# Nanobody variants against a bacterial TfoX N-terminal domain protein

The target was a bacterial TfoX N-terminal domain-containing protein, possibly represented here by a single domain. Its site combined several strands with neighbouring loops and offered aromatic, aliphatic and polar side chains to the binder, a 123-residue nanobody.

Target sequence: MPVDSFLPFVLERLATLPELRSKRMFGGYGLYSGKVFFGIVFDGRLYFKTHPATLAGYLDRHAEVFAPSEKQVLQNYREVPVEILEDADSLVIWAKAAVQS

Starting nanobody: QVQLVESGGGLVQAGGSLRLSCAASGSSFSSAALGWYRQAPGKERELVAAITPDGRTNYADSVKGRFTISRDNAKNTVYLQMNSLKPEDTAVYYCNFNSNVWALFSGGAYGYWGKGTPVTVSS

Predicted complex (target, then binder):
């Protein structure tokens, strides 16, 4: 499936976030809520910013770190687990947690 | 370890121009992503421009068309050309050296920071 079909799907599910927008950059898309950069869409996958209070939920579900190449690892972004992505209410909850510092 | 030294800040009248420089040492500069941030008094630090190792750029909306980021890999230096300056551009400007350009959009996580160079734009 084309990667650009995935972005509209994600944006529709997250539409309740305040001032949700996307910006094309560097082979993917950055996701913002207002001025807060909280997510990445890259190669048909969704990644959210993590912090100490949320990281365990990602690790328990074996979420992979965002690493567009072996040398470009961003440890505080993790792939959103499929079970979260498939449940719109859960996805919004996890996205809102990523927006908060 | 990477050490970063910003320079080129100062006092300038509105409508004027400044060119900031950030010299890097002790690193593989040519493979790094570089960013310029600014922090005005009482505000959060914000990314204004980013550049990849191969020269692709991204700008904050507030500076697009007025600021230009560039890099000189032979001199291990990143630049910020600031034109049509406004009082709202008054801030301390910092550079960030990062292995991952995406980190620049998330506050420069895991990167190296300079000490900053102050810019004041008078009306």
């Amino acid at each position: 499936m084309p990667v650009d079909s995935f972005l509209p799907f994600v944006l529709e599910r997250l539409a309740t976030l305040p001032e949700l927008r996307s910006k094309r950059m560097f082979g993917g898309y950055g996701l913002y809520s207002g001025k807060v950069f909280f997510g990445i869409v890259f190669d048909g996958r969704l990644y959210f910013k993590t912090h100490p209070a949320t990281l365990a939920g990602y690790l328990d579900r074996h979420a992979e770190v965002f690493a567009p190449s072996e040398k470009q690892v961003l440890q505080n972004y993790r792939e959103v687990p499929v079970e979260i992505l498939e449940d719109a209410d859960s996805l919004v909850i996890w996205a809102k947690a990523a927006v908060q510092s | 370890q990477v050490q970063l030294v910003e320079s080129g800040g100062g006092l300038v009248q509105a409508g004027g121009s400044l060119r900031l420089s950030c010299a890097a040492s002790g690193s593989s500069f040519s493979s790094a992503a570089l960013g310029w941030y600014r922090q005005a008094p009482g505000k959060e630090r914000e990314l204004v421009a980013a550049i990849t190792p191969d020269g692709r750029t991204n700008y904050a909306d507030s500076v697009k068309g007025r600021f230009t980021i560039s890099r000189d890999n032979a001199k291990n230096t990143v630049y910020l050309q600031m034109n049509s300056l406004k009082p709202e551009d008054t801030a301390v400007y910092y550079c960030n050296f990062n292995s991952n350009v995406w980190a620049l959009f998330s506050g420069g996580a895991y990167g190296y920071w300079g000490k900053g160079t102050p810019v004041t734009v008078s009306s």

Residues are numbered sequentially along each chain, not by an antibody scheme. In the starting complex, the nanobody's CDR2 loop lay against target K23 and F26. Its CDR3 loop covered a hydrophobic patch around target M25, F26 and F37 and reached the target stretch from Q72 to Y77.

All structures and changes in binding described here were computed, and none was measured. Every replacement was in the nanobody. Each variant was built on and compared with the reference, meaning the best design up to that point.

## CDR3 and CDR2 at the margins of the site

The first variant was S106N/Y110D, both in CDR3. S106 had packed against and hydrogen-bonded to target Y77, while Y110 had rested on target L74, Q75 and N76. The pair was predicted to be damaging. N106 bonded to target N76 instead, D110 found no lasting partner, and binder N100 lost its bond to the target Q72 backbone. A short, charged aspartate probably could not cover the surface that the ring had.

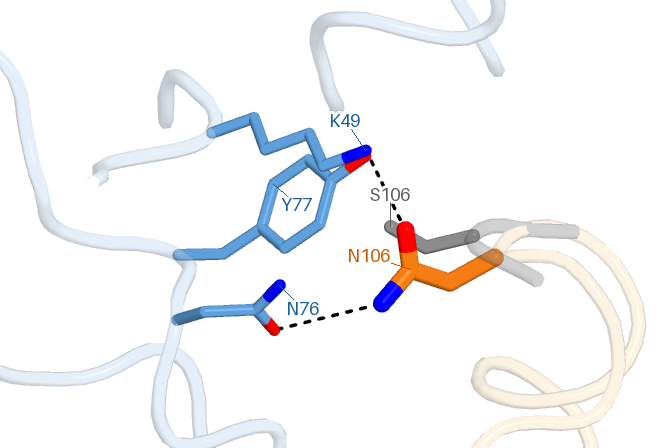
S106N is shown with target K49, N76 and Y77; in the close-ups, old side chains are gray, new ones orange and target residues blue. The close-ups each come from a single predicted structure, whose polar contacts are dashed; the discussion ignores those that don't recur across predictions.

R56F/Y110V replaced a CDR2 arginine lying on target F26, together with the same tyrosine on target L74 to N76. By the model, this variant was far less likely to bind. It could not be placed reliably on the target, so neither replacement could be singled out.

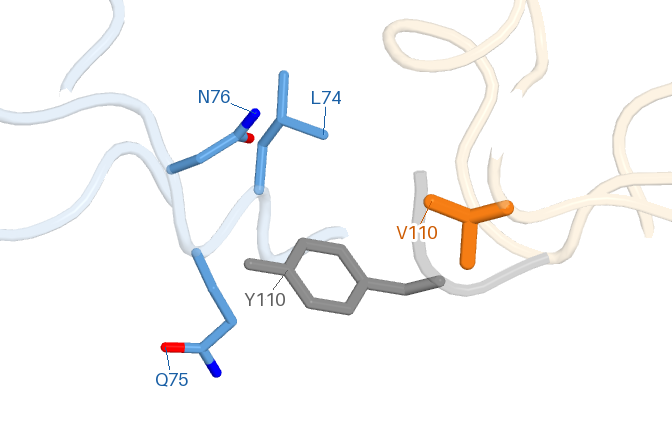
Y110V is shown beside target L74, Q75 and N76.

## The surface around target M25 and F26

In Y59N/F105Y, the CDR2 tyrosine had bonded to target K23 through its backbone, and the CDR3 phenylalanine had packed on target M25, F26 and F37. The combination was predicted to be advantageous and became the reference. Both new residues kept those contacts, as expected for a backbone bond and a conserved ring. Binder N58 gained packing on target K23 and M25, and framework D61 formed a salt bridge with target R21. Meanwhile, binder S106 moved from target Y77 to N76, and Y110 left target L74. The benefit may have come from closer seating of the CDR2 side.

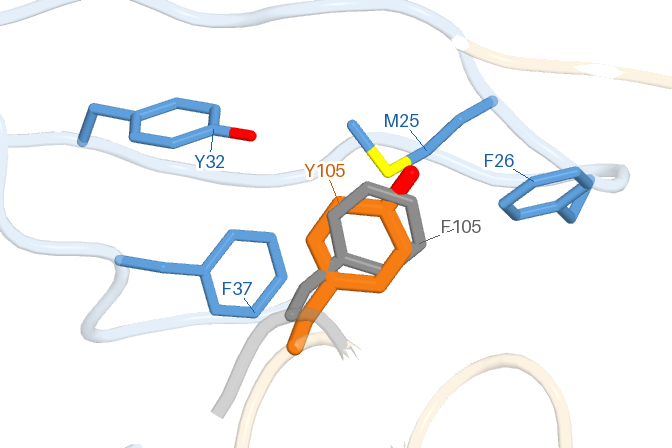
F105Y is shown among target M25, F26, Y32 and F37.

W102N/Y105P removed two CDR3 rings. W102 had touched target M25, F26, G28, Y29, F37, I40 and F66, and Y105 had shared the M25, F26 and F37 surface. The predicted damage was severe, and no dependable complex emerged. Neither asparagine nor proline offers comparable nonpolar area, so the hydrophobic centre of the interface was probably lost.

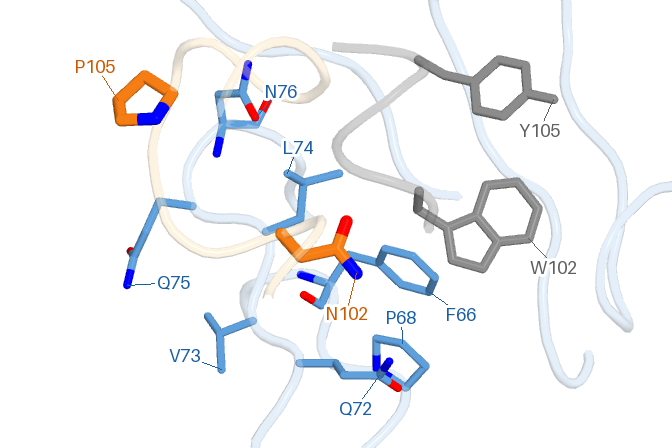
The W102N/Y105P variant is laid onto the earlier pose, with target F66, P68 and Q72 to N76.

T57F/Y105F enlarged a CDR2 residue that only grazed target F26 and removed the hydroxyl from the ring on target M25, F26 and F37. The model rated it less likely to bind. F57 remained peripheral and F105 kept the same partners, but binder N58 lost its packing on target K23 and M25. That packing had arrived alongside Y105, suggesting a link without establishing one.

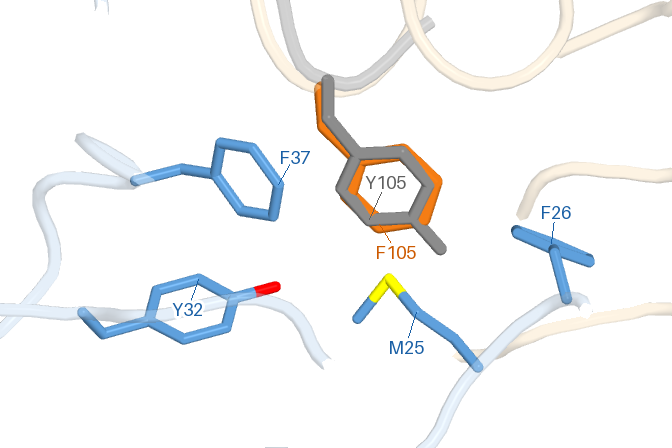
Y105F is shown with target M25, F26, Y32 and F37.

The same Y105F replacement was next combined with S106V, at the serine bonded to target N76. This pairing was predicted to be highly damaging and gave no trustworthy binding geometry. Valine cannot make a side-chain hydrogen bond, and its branching may have disturbed the loop.

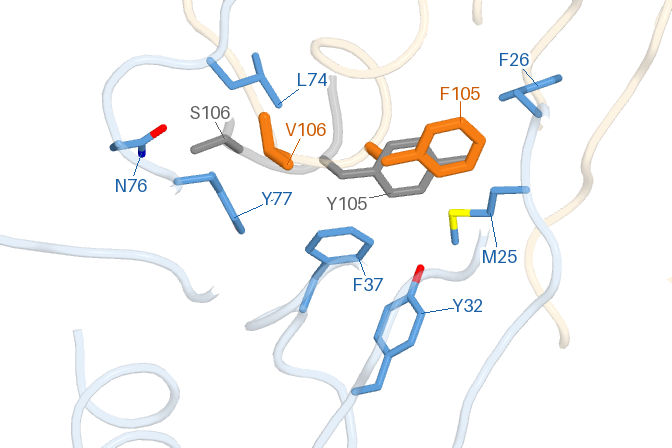
Y105F/S106V is shown near target M25, F26, Y32, F37, L74, N76 and Y77.

## CDR3 along the target Q72 loop

S99H/Y110L altered two CDR3 residues with only glancing contacts, S99 to target K71 and Q72 and Y110 to target Q75. Binding became less likely, by the model. H99 made a backbone hydrogen bond with target Q72, while L110 had no persistent contact. These small differences did not explain the decline.

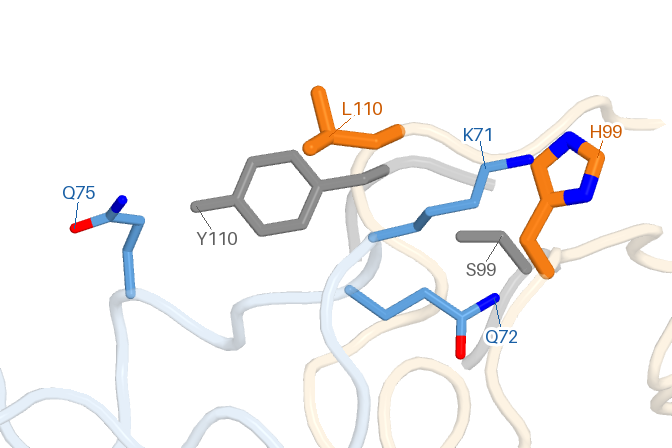
S99H/Y110L is shown beside target K71, Q72 and Q75.

Before N100F/S106N, N100 in CDR3 had packed on target Q72 and S106 had bonded to target N76. The pair was predicted to be tolerated, with essentially no change, and the reference was retained. F100 spread across target F66, P68, Q72, V73 and L74. N106 kept the bond to N76 and added packing on target L74 and Y77. More contact therefore did not ensure a better prediction, although one replacement may have offset the other.

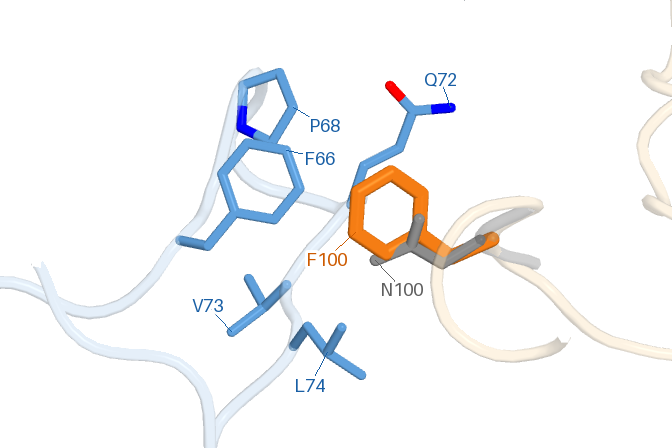
N100F is shown against target F66, P68, Q72, V73 and L74.

S99P/V101F changed the serine at the edge of target K71 and Q72 and a CDR3 valine resting on target F26. The variant was much less likely to bind, by the model, and its position on the target was uncertain. Proline may have restricted the loop backbone, or phenylalanine may have crowded target F26.

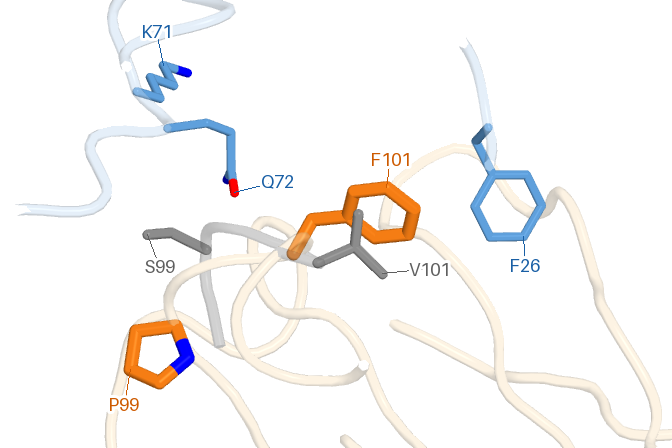
S99P/V101F is shown with target F26, K71 and Q72.

## Binder positions 105 and 106 and their partners

T52S/S106D trimmed a CDR2 threonine on target F26 and put a charge in place of the serine bonded to target N76. The model found this advantageous, and it became the new reference. S52 still touched F26. D106 packed on target L74, N76 and Y77 and hydrogen-bonded to N76, including the backbone there and at Q75. Binder A50, S99 and N100 gained contacts with target F26, Q72 and P68, respectively, while W102 lost target F37. A carboxylate suits a loop that presents backbone amides, which made D106 a plausible contributor, though it was not tested alone.

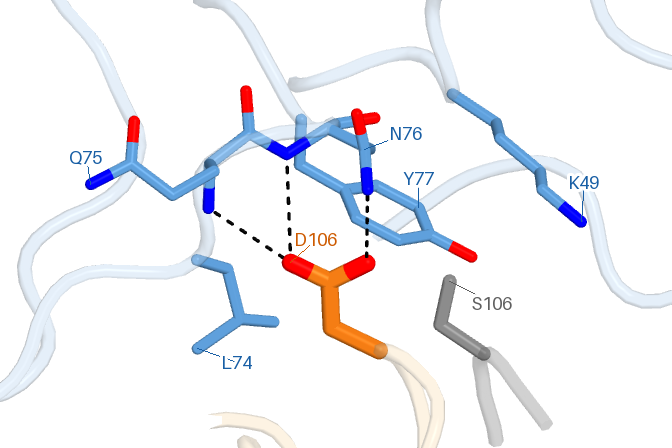
S106D is shown with target K49 and L74 to Y77.

Y105F/Y110D changed the ring on target M25, F26 and F37 and a tyrosine that just brushed target Q72 and Q75. It was predicted to be damaging. F105 retained its partners, and D110 made no stable contact. Binder D106 gained a salt bridge with target K49 and N100 bonded to the target V73 backbone, but binder N58 lost its hold on target K23 and S99 its bond to target Q72. Loosening at N58 had now accompanied Y105F twice, hinting at an indirect role for the hydroxyl.

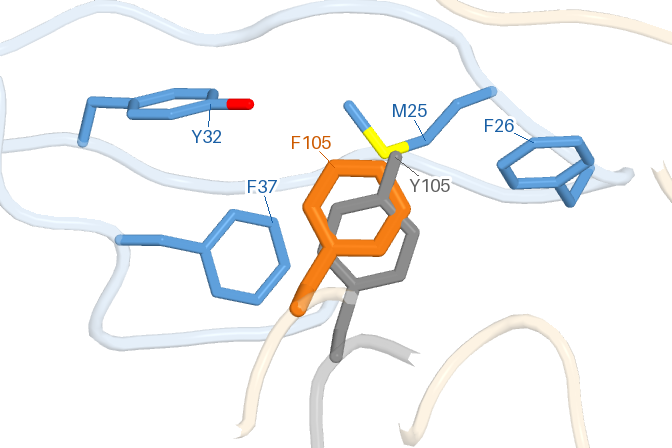
Y105F is shown beside target M25, F26, Y32 and F37.

R56S/D106A shortened the arginine on target F26 and removed the carboxylate engaged with target L74 to Y77. The modelled likelihood of binding fell sharply. S56 still touched F26, whereas A106 kept only packing on target Y77. Binder S99 and N100 also lost their recent gains. The missing hydrogen bonds at 106 were the most evident explanation, although the arginine may have mattered too.

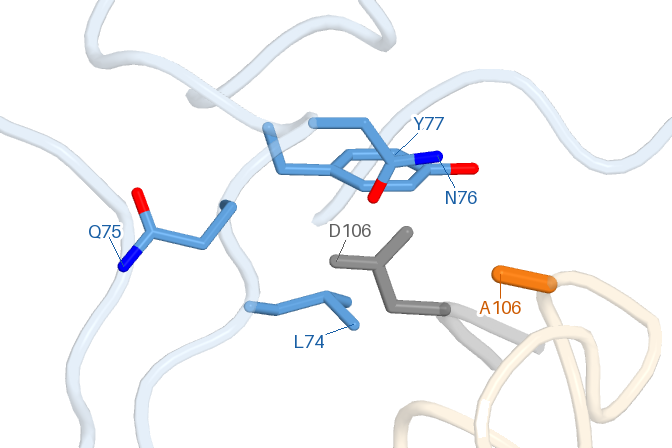
D106A is shown with target L74, Q75, N76 and Y77.

N100G/Y105E removed a side chain packed on target P68 and Q72 and replaced the ring on target M25, F26 and F37. Heavy damage was predicted, with no well-defined complex. Burying glutamate against nonpolar residues was probably costly, and glycine may have made CDR3 more flexible.

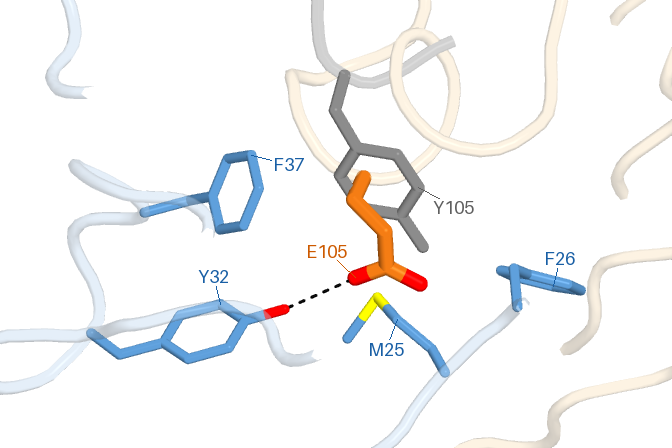
Y105E is shown among target M25, F26, Y32 and F37.

Y105W/D106S enlarged that same ring and restored the original serine in place of the aspartate bonded to target Q75 and N76. By the model, binding was far less likely, and no convincing placement was found. Tryptophan may have been too bulky, while serine could not be expected to reproduce the carboxylate's network.

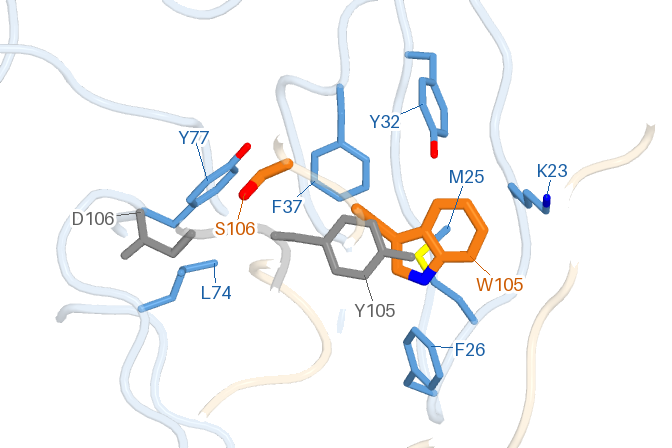
Y105W/D106S is shown with target K23, M25, F26, Y32, F37, L74 and Y77.

In N58D/D106Y, the CDR2 asparagine had bonded to target K23 and packed on K23, M25 and F26, and the aspartate had engaged target L74 to Y77. This variant was predicted to be severely damaging and lacked a reliable pose. Although D58 might have attracted target K23, it also placed charge beside nonpolar residues, and Y106 may not have fitted the polar niche.

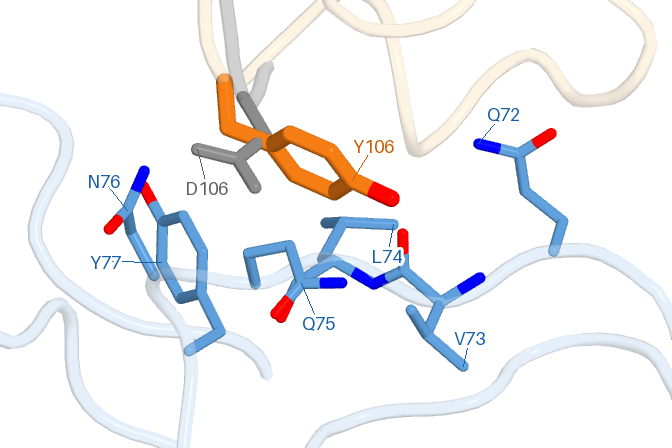
The variant carrying D106Y is laid onto the earlier pose, beside target Q72 to Y77.

A103G/D106Y paired the same replacement at 106 with removal of a CDR3 methyl group that touched target Q72. Again the model made binding much less likely and left the arrangement unresolved. The shared D106Y was the natural suspect, but both variants carried another change.

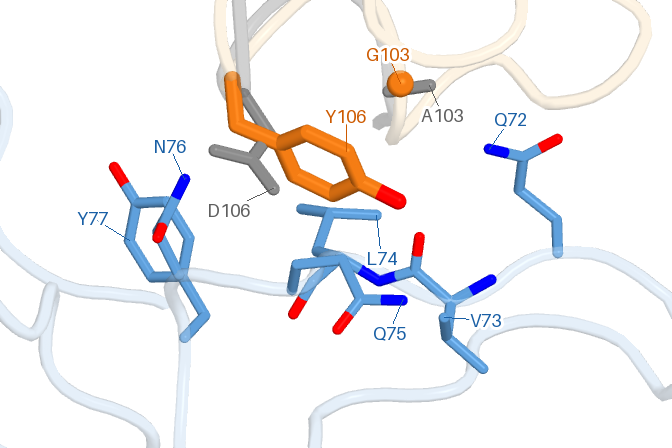
The A103G/D106Y variant is laid onto the earlier pose, with target Q72 to Y77.

N98S/Y105W combined a CDR3 position in marginal contact with target Q72 and the larger ring at target M25, F26 and F37. The predicted damage was large. S98 had no steady partner. W105 kept the old contacts and reached target K23, while binder N58 lost K23 and D61 lost its salt bridge with target R21. New contacts from binder P53, N100 and W102 did not compensate. The indole may have displaced the CDR2 side of the interface.

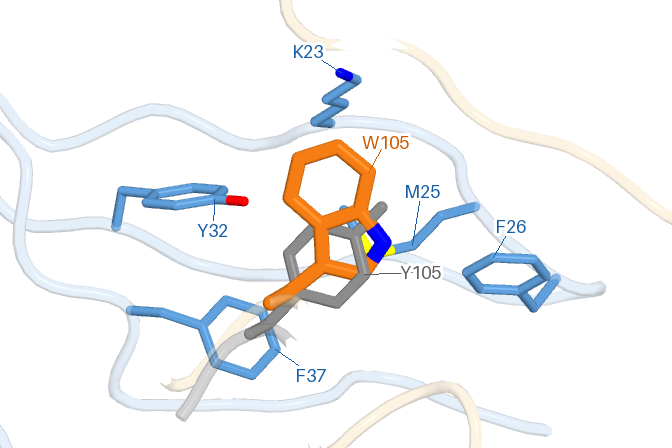
Y105W is shown with the old binder laid onto the new pose, near target K23, M25, F26, Y32 and F37.

## CDR2 and CDR3 on either side of binder W102

N59V/N100F replaced the residue whose backbone bonded to target K23 and the one packed on target P68 and Q72. The variant was more likely to bind, by the model, and was carried forward as the reference. V59 preserved the backbone bond, and F100 again covered target F66, P68, Q72, V73 and L74. Binder W102 regained target F37 but left F42 and P68, and S99 lost its bond to target Q72. The new ring plausibly suited this largely nonpolar surface. Because N100F had been neutral alongside S106N, however, the gain may have depended on V59 or on the S52/D106 background.

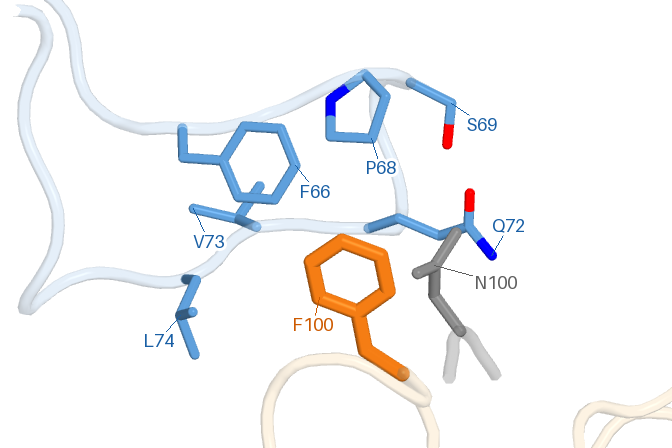
N100F is shown against target F66, P68, S69, Q72, V73 and L74.

S52L/V101L enlarged a CDR2 residue and a CDR3 residue that both touched target F26. It was predicted to be very damaging, and the model settled on no credible complex. As with V101F, the added bulk may have left too little room for the target's ring.

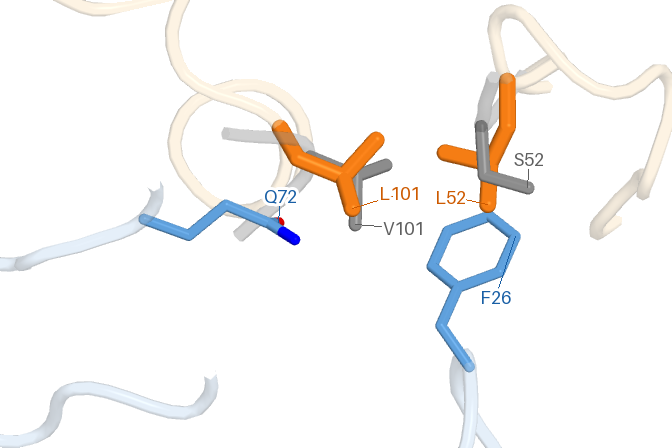
S52L/V101L is shown beside target F26 and Q72.

## The resulting interface

The best design was the reference established by N59V/N100F, which differed from the start by T52S/Y59V/N100F/F105Y/S106D. By the model, it was far more likely to bind than the starting nanobody, and its interface was predicted with confidence.

Final nanobody: QVQLVESGGGLVQAGGSLRLSCAASGSSFSSAALGWYRQAPGKERELVAAISPDGRTNVADSVKGRFTISRDNAKNTVYLQMNSLKPEDTAVYYCNFNSFVWALYDGGAYGYWGKGTPVTVSS

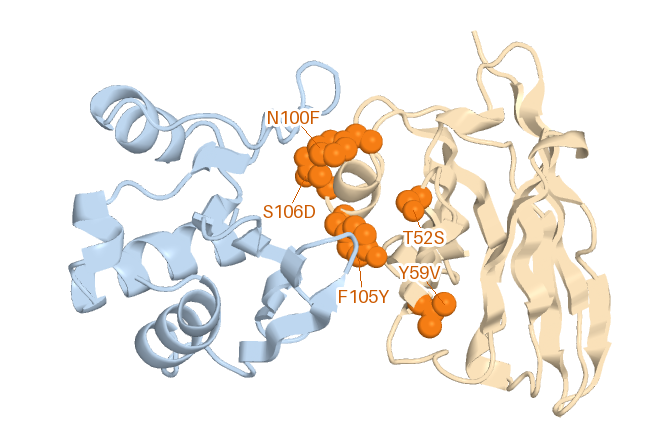
The whole final complex is shown with the target in pale blue, the binder in pale orange and side chains that differ from the start as orange spheres.

Since replacements came in pairs, preferences at single positions remained inferences. The predictions favored an aromatic centre in CDR3: binder W102 on target M25, F26, G28, F37, I40 and F66, Y105 on target M25, F26 and F37, and F100 on the surface spanning target F66, P68 and Q72 to L74. Target F26 was best surrounded by compact binder residues, A50, S52 and V101, with R56 alongside.

Polar anchors flanked this centre. Binder D106 hydrogen-bonded to target N76, packed on L74 and Y77, and formed a salt bridge with K49. On the other side, binder N58 bonded to target K23, and D61 paired with target R21 and K23. Position 59 bonded through its backbone and accepted quite different side chains.

The predictions disfavored variants that removed the central rings, exchanged Y105 even for another aromatic residue, enlarged positions 52 or 101, or gave up the carboxylate at 106. They also favored keeping binder Y110, although its faint contacts did not show why.